# Reading a minibinder's interface with a leucine-rich repeat protein

Let's begin with an aspartate, a lone charge in a strand of mostly oily side chains. It lies in the middle of the binding site on our target, a disease resistance R13L4/SHOC-2-like LRR domain-containing protein from the plant group Pentapetalae.

Here is the target: MRLLRILDITVSNEEETLRMDALSSPPPHLQKLLLTGKLEKVPQWFCLLQSLTDLRLHWSRLEEDVLPHIAALPHLGRLSLNNAYVRNQLCFNTSFLKLTQLVICNLPQLNEIIIKKGVMPNLKILLISSCMELKIVPMGIEYLQNIQELYLKSVSMELKNRIGNVDFPKVQHIPKIYS

And here is our starting binder, 64 residues long: MPLNLKDYVLYLKIIMGPDGKATGHVYLYRKEDMDNVEKAEPIRSSTVLVDNIDAFIERLEKLN

Folding the sequences together gives this model.
């Protein structure tokens, strides 16, 4: 029987590297995966998690872009990137067809989020927190026609000011904006 | 009464130590609680030493 649905792998100290070479064959029916600790590389088996609905990467500080490895996962409904990426741009290029919740927090170098047209069409909740170098709203946020809630917590004053001014046309379709 | 396995899920938490040794925390939840594990109490829990994560996961997949 395949009861294992939730796997949480963490290091005892967040500064440590999470040695993912110790897991070569993840459970194929896994629905929730939480990884806490530095990742040197995106595990090559991410694309095999065909039942995954919830992925949370905490303190991964990846230099490699994780998004291409998970974009086509058919049931992925929640993605959380918490101190997970060290480069300055996140680009959602395609797919994420079932994604309903996206959390982007504690990305200290992130200054640009790009959402291509038609990507994550079912997104309901976008939370951005503690991304102090992000000065403008995500490019393409106007394409998210089903979005219900936008959270902007601990973000720059410039980003907050733009929401009320030059960027307001891009977010006016969002029923609830919390900042 | 024996547990009906279709109504349950396992949550495995592995804490990896700096010496390469790992501790596994195994939690049994009802399926309706799997989206609320932060607030729900597990039905059962155990803690074990894990020498080989792949082997341990395979063993859990063969439970009962």
């Amino acid at each position: 029987m395949r009861l294992l649905r939730i796997l949480d792998i963490t290091v005892s100290n967040e500064e440590e590297t999470l040695r993912m070479d110790a897991l070569s064959s993840p459970p194929p029916h896994l629905q929730k995966l939480l990884l806490t600790g530095k990742l040197e590389k995106v595990p090559q088996w991410f694309c095999l998690l065909q039942s995954l609905t919830d992925l949370r990467l905490h303190w991964s500080r990846l230099e490699e872009d994780v998004l291409p490895h998970i974009a086509a996962l058919p049931h992925l409904g929640r993605l959380s990137l918490n101190n997970a990426y060290v480069r300055n741009q996140l680009c959602f290029n395609t797919s994420f067809l079932k994604l309903t919740q996206l959390v982007i927090c504690n990305l200290p170098q992130l200054n640009e989020i790009i959402i291509k047209k038609g990507v994550m069409p079912n997104l309901k909740i976008l939370l951005i927190s503690s991304c102090m170098e992000l000065k403008i709203v995500p490019m393409g946020i106007e394409y998210l026609q089903n979005i219900q809630e936008l959270y902007l917590k601990s973000v720059s004053m410039e980003l907050k000011n733009r929401i009320g001014n030059v960027d307001f046309p891009k977010v006016q379709h969002i029923p609830k904006i919390y900042s | 009464m024996p547990l009906n396995l279709k109504d349950y899920v396992l949550y495995l938490k592995i804490i990896m130590g700096p010496d390469g040794k790992a501790t596994g925390h195994v939690y049994l939840y009802r399926k309706e609680d799997m989206d609320n594990v932060e607030k729900a109490e597990p039905i059962r829990s155990s803690t074990v030493l894990v020498d080989n994560i792949d082997a341990f996961i395979e063993r859990l997949e063969k439970l009962n």

Every structure and binding outcome here is computed rather than measured.

That aspartate is the target's Asp8. The binder's first strand runs alongside it, pairing backbone to backbone, while a binder loop reaches the target's Lys32 and a helix meets its Leu4 and Ser24. We compare each design with the best so far, which I'll call the reference.

## The paired strand and the helix beside it

We start with tyrosine in place of Leu5 and phenylalanine in place of Val9. In the binder, Leu5 sits in a loop against the target's Leu3, and Val9 sits in the first strand against the target's Arg5. Given both mutations, the binder is predicted to bind better.

Tyr5 now touches the target's Met1, and Phe9 spans its Arg5 and Ile6. Larger rings may cover more surface, though this design cannot tell us which one matters. We carry both forward.

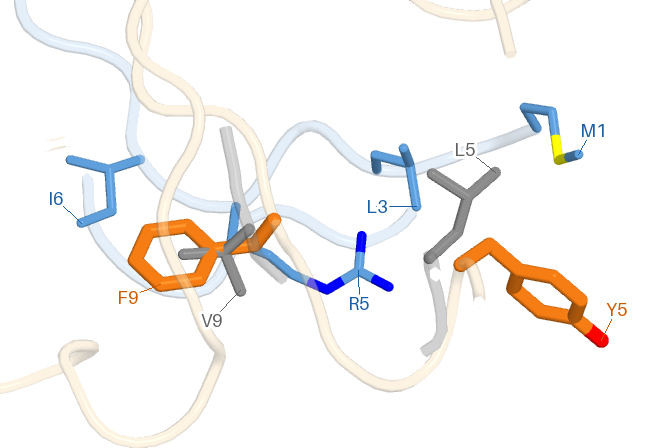
Tyrosine in place of Leu5 and phenylalanine in place of Val9, with old side chains gray, new ones orange, and target Met1, Leu3, Arg5 and Ile6 blue. In every panel, a dashed line is a polar contact in that particular model; the discussion ignores those that don't recur across predictions.

Next is tyrosine in place of Ile57, a helix residue resting against the target's Leu4 and Leu7. This variant shows poorer predicted binding. The tyrosine lies against the target's Ala22 and Leu23 instead, and neighboring helix contacts rearrange. The ring is probably too bulky for the space isoleucine fills, so Ile57 stays.

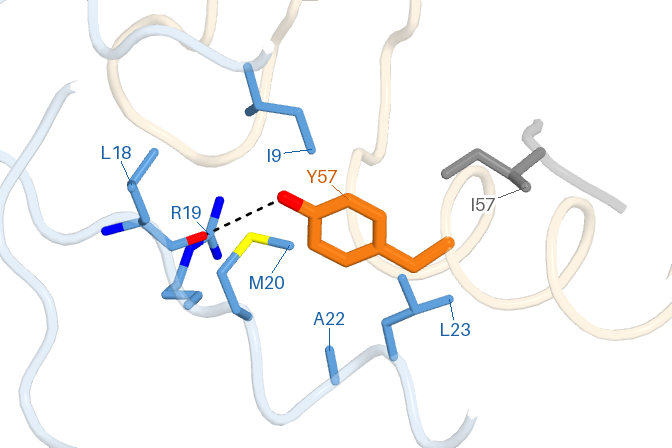
Tyrosine in place of Ile57, with the old binder laid onto the new pose, near target Ala22 and Leu23.

Now take arginine in place of Tyr11 with histidine in place of Leu12, both in the first strand. Tyr11 touches the target's Ile6 and hydrogen-bonds to its Asp8, while Leu12 leans on its Leu7. The variant is modelled as a far worse binder than the reference.

The pose shifts. Arg11 loses the target's Asp8, and His12 keeps its backbone bonds but touches the target's Leu4 rather than Leu7. A polar ring among leucines could be costly, although two things have changed at once. We keep neither.

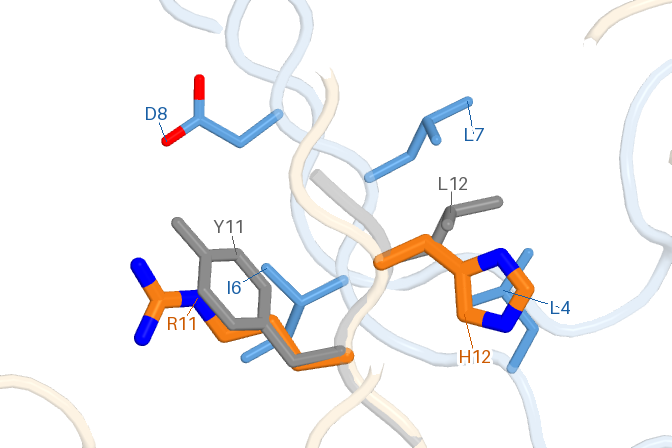
Arginine in place of Tyr11 and histidine in place of Leu12, with target Leu4, Ile6, Leu7 and Asp8.

Farther along, we put leucine in place of Ile14, which touches the target's Ile9 and pairs with the backbone of its Asp8 and Thr10. When we examine binding, the computed result is a gain over the reference.

Leucine keeps the same partners, so its contacts don't explain the gain. The binder's Met16 does pick up the target's Arg19, and perhaps the different branching lets this region settle more comfortably. Leu14 joins the reference.

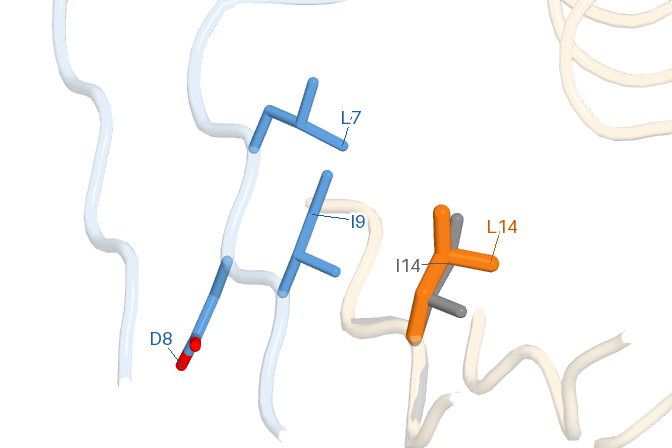
Leucine in place of Ile14, with target Leu7, Asp8 and Ile9.

What about isoleucine in place of Leu10? This strand residue nestles against the target's Leu3 and Leu4, and bonds to the backbone of its Leu3, Arg5 and Ile6. The predicted call: no difference. All those contacts persist, suggesting that either shape fits. We keep Leu10.

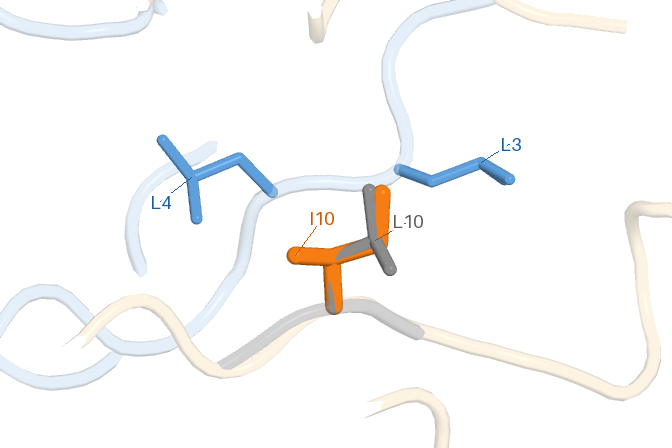
Isoleucine in place of Leu10, with target Leu3 and Leu4.

## The strand and its surroundings

On the binder's second strand, we try valine in place of Ala22, which has no lasting contact with the target. With this mutation, the binder is expected to bind no differently. Valine only grazes the target's Arg19, probably too lightly to matter, and the reference stands.

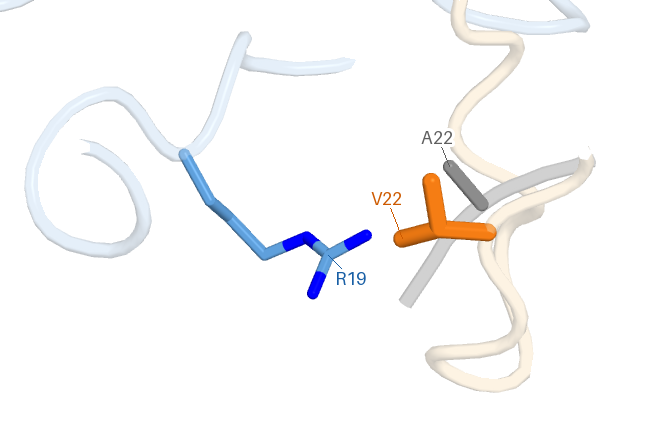
Valine in place of the binder's Ala22, with target Arg19.

In the loops, we put isoleucine in place of Met34 and aspartate in place of Asn52. Met34 lies across the target's Arg5, Ile6 and Lys32, with a backbone hydrogen bond to that lysine; Asn52 has no regular partner. This variant shows unchanged predicted binding. Ile34 still touches the target's Ile6 and Lys32, which may be enough, and Asp52 remains unengaged. Neither is kept.

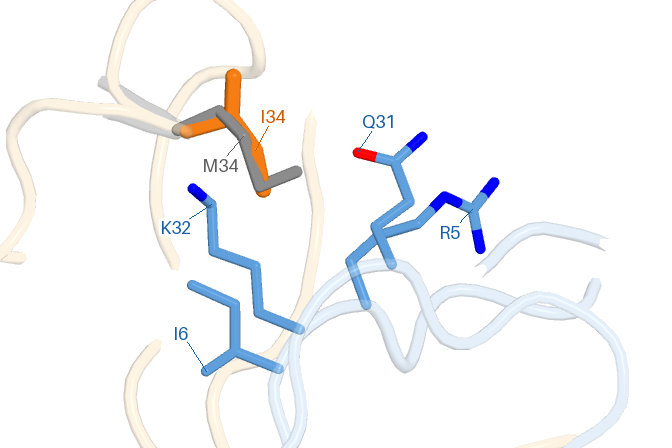
Isoleucine in place of Met34, with target Arg5, Ile6, Gln31 and Lys32.

Then comes isoleucine in place of Met34 alone, starting from those same contacts. The variant is modelled as binding just as well as the reference. Again it gives up the target's Arg5 and the hydrogen bond to Lys32, so these appear dispensable at this position. Met34 stays.

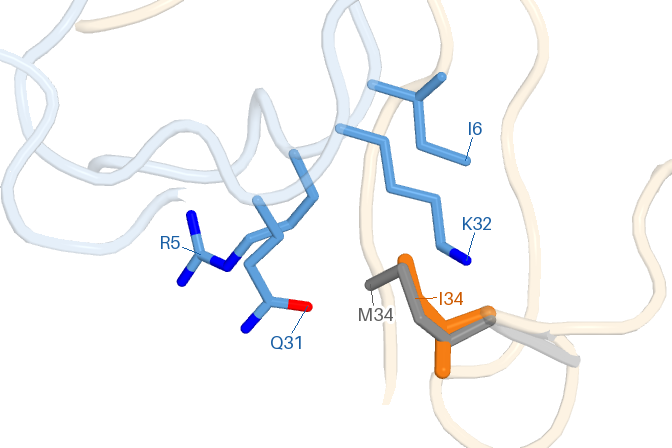
Isoleucine in place of Met34, beside target Arg5, Ile6, Gln31 and Lys32.

Now we pair isoleucine in place of Leu10 with aspartate in place of Lys31. Leu10 touches the target's Leu3 and Leu4, while Lys31, in a loop, holds nothing consistently. For binding, the computed result is parity with the reference.

Ile10 preserves the old contacts, and Asp31 forms a salt bridge with the target's Arg5. Water competes for exposed charges, which may explain why the bridge brings no evident benefit. We leave both behind.

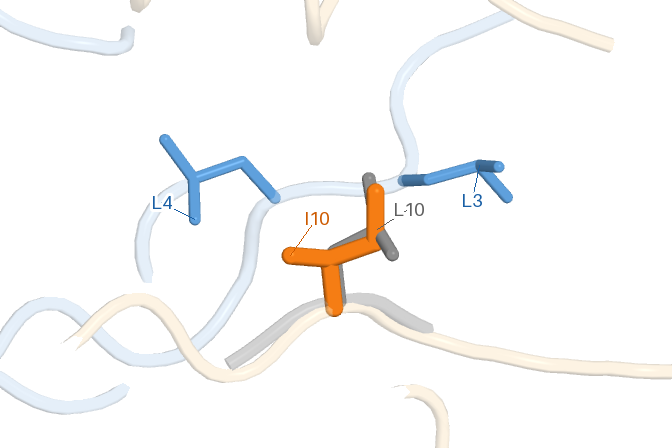
Isoleucine in place of Leu10, beside target Leu3 and Leu4.

Consider phenylalanine in place of Leu10 with valine in place of Glu61. Both old residues meet the target's Leu3 and Leu4: Leu10 rests against them, and Glu61, from the helix, hydrogen-bonds to their backbone while touching the target's Arg2. The predicted call: worse.

Phe10 retains its partners and adds the target's Met1, but Val61 merely brushes its Pro28. Valine's side chain cannot make hydrogen bonds, a plausible cause, though crowding by the ring is also possible. The reference holds.

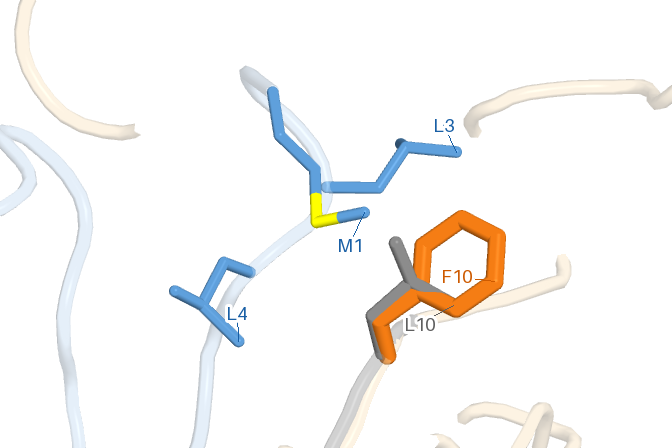
Phenylalanine in place of Leu10, with target Met1, Leu3 and Leu4.

We next combine isoleucine in place of Leu10 and isoleucine in place of Met34, whose side chains together cover the target's Leu3 through Ile6, plus Lys32. Given both, the binder is expected to bind no differently. Each isoleucine makes the contacts it made alone, so the two seem to be tolerated independently. Neither goes forward.

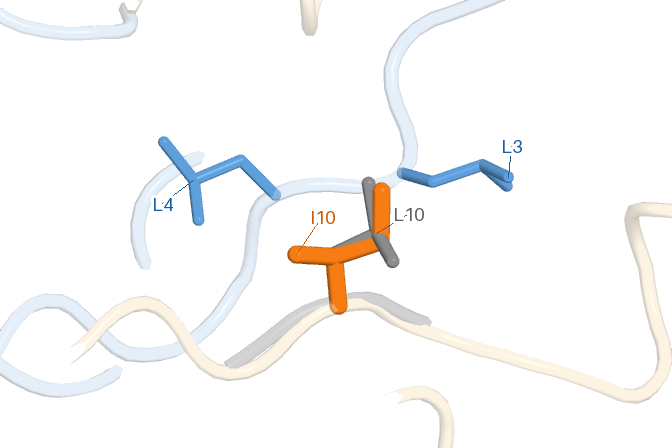
Isoleucine in place of Leu10, near target Leu3 and Leu4.

Here is a reversal: leucine in place of Tyr5, which in the reference touches the target's Met1 and Leu3. This variant shows unchanged predicted binding. Leucine holds on to Leu3, and the binder's Lys6 takes up Met1. That suggests Phe9 contributes more to our first design's gain. Tyr5 remains in the reference.

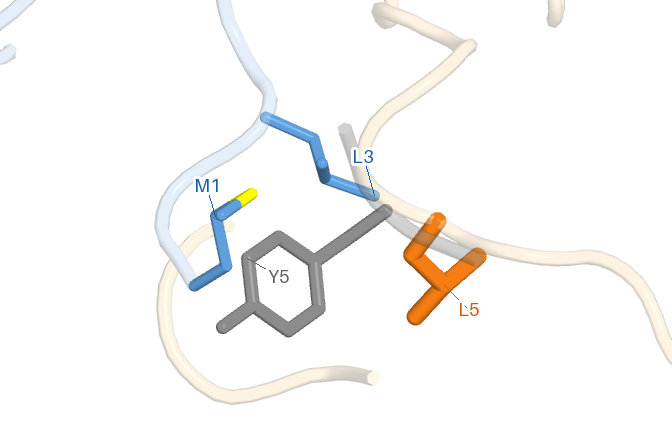
Leucine in place of Tyr5, with target Met1 and Leu3.

## The polar contacts and the rim

Take methionine in place of Val37 and arginine in place of Asp54. Val37, in a loop, touches the target's Ile6. Asp54, on the helix, lies against the target's Leu23 and hydrogen-bonds to its Ser24 side chain and the backbone of Ser24 and Ser25. The variant is modelled as a worse binder than the reference.

Met37 keeps the same partner. Arg54 touches the target's Ala22 and still bonds to Ser24, but loses the backbone bonds, and the salt bridge from binder Asp35 to target Lys32 disappears. A long, positive side chain may suit this serine loop poorly, but we cannot separate the mutations. Both are dropped.

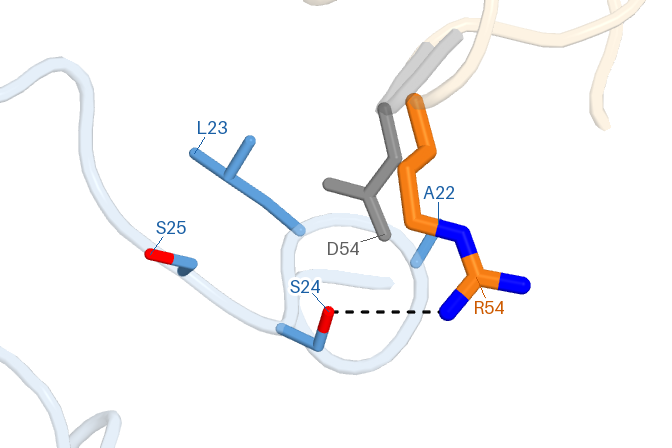
Arginine in place of Asp54, with target Ala22, Leu23, Ser24 and Ser25.

Now we try lysine in place of Tyr11 and tyrosine in place of Arg44. Tyr11 meets the target's Ile6 and Asp8; Arg44, on the third strand, has no stable target partner. The computed binding result is parity. Lys11 touches only Ile6 and Tyr44 stays uninvolved, so the hydrogen bond to the target's Asp8 seems to contribute little. We adopt neither.

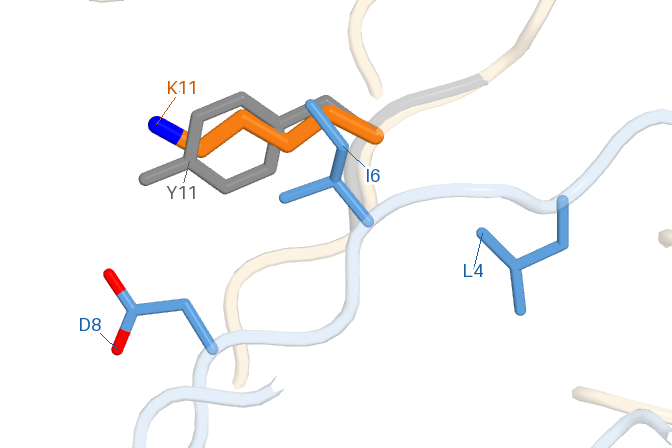
Lysine in place of Tyr11, with target Leu4, Ile6 and Asp8.

At the rim, we put tyrosine in place of Glu38, a loop residue without a persistent target contact. The predicted call: no difference. The ring just skims the target's Leu34, probably burying little surface, and Glu38 stays.

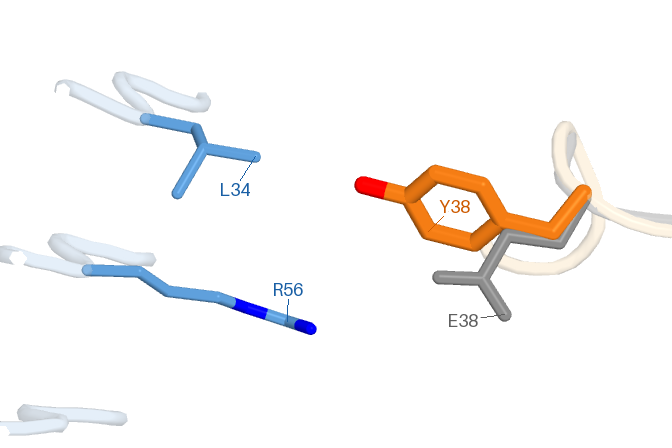
Tyrosine in place of Glu38, with target Leu34 and Arg56.

Next are tyrosine in place of Asp54 and tryptophan in place of Asn64. Asp54 holds the target's Ser24 and Ser25, while Asn64, at the binder's tail, hardly reaches its Met1. With this pair, the binder is expected to bind no differently.

Yet the contacts change considerably. Tyr54 bonds to the backbone of the target's Arg19 and lies along its Met20, Ala22 and Leu23. Trp64 pairs with the backbone of the target's Arg2 and covers Leu3. These additions may offset the lost serine bonds. The reference is unchanged.

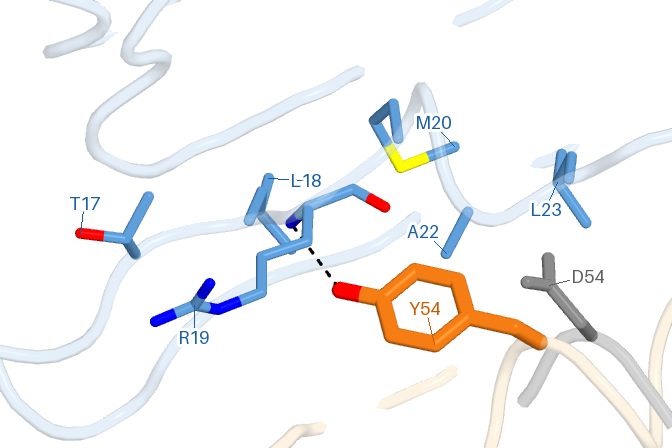
Tyrosine in place of Asp54, with the old binder laid onto the new pose, near target Arg19, Met20, Ala22 and Leu23.

## Along the paired strand

We try leucine in place of Tyr5 with valine in place of Ile15. Tyr5 touches the target's Met1 and Leu3, and Ile15 its Thr10 and Ser12. This variant shows unchanged predicted binding. Both smaller side chains reach the same partners, so the extra bulk appears unnecessary. Neither is carried forward.

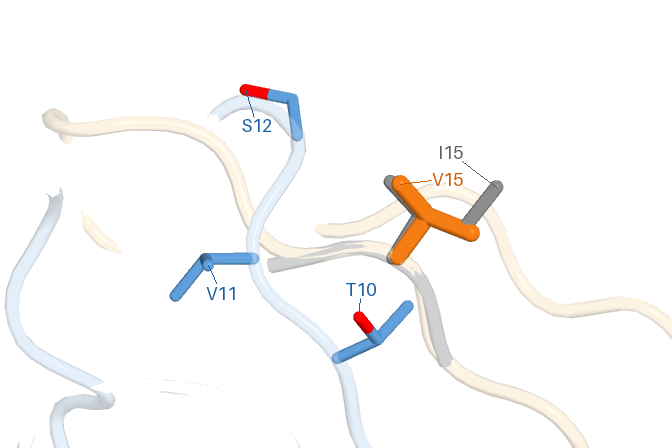
Valine in place of Ile15, with target Thr10, Val11 and Ser12.

Now take arginine in place of Tyr11 by itself, where tyrosine touches the target's Ile6 and bonds to its Asp8. The variant is modelled as binding as well as the reference, which we keep. Like lysine, arginine retains only Ile6. This points to His12 as the likely source of the earlier large loss, although that design also lacks Leu14.

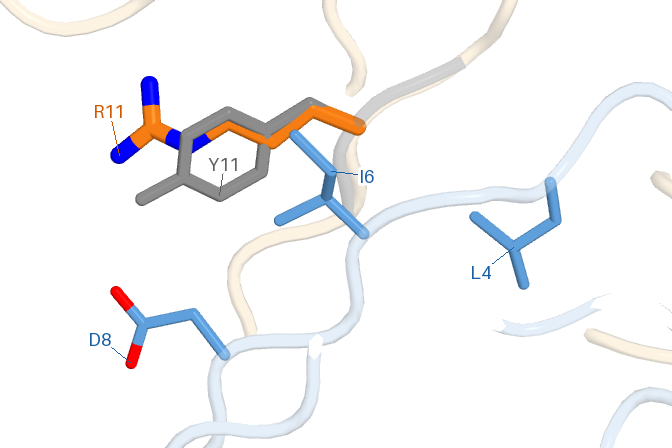
Arginine in place of Tyr11, with target Leu4, Ile6 and Asp8.

## The interface as a whole

The best design overall carries Tyr5, Phe9 and Leu14. It is predicted to bind better than the start, and its interface is modelled with confidence.

Here is its sequence: MPLNYKDYFLYLKLIMGPDGKATGHVYLYRKEDMDNVEKAEPIRSSTVLVDNIDAFIERLEKLN

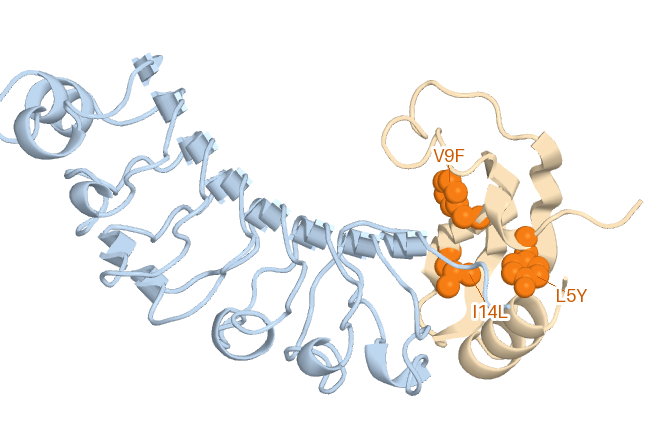
The whole final complex, with the target pale blue, the binder pale orange, and side chains that differ from the start as orange spheres.

So what does this target want? The predictions favor a binder strand whose positions 10, 12, 14 and 16 pair with the target's backbone and present nonpolar side chains. They favor leucine or isoleucine at 10, leucine at 12, leucine over isoleucine at 14, and probably an aromatic ring at 9. Binder positions 5, 11, 15 and 34 accept the alternatives we've seen, and added rim contacts bring no predicted gain.

On the binder's helix, the predictions favor a compact aliphatic side chain at 57. With less certainty, they favor glutamate at 61 and aspartate at 54, both able to bond to the target's backbone, though tyrosine at 54 is tolerated alongside Trp64. They argue against tyrosine at 57 and, most likely, a polar ring at 12. They also disfavor Phe10 with Val61, and Met37 with Arg54, two pairs that each give up hydrogen bonds to the target's backbone.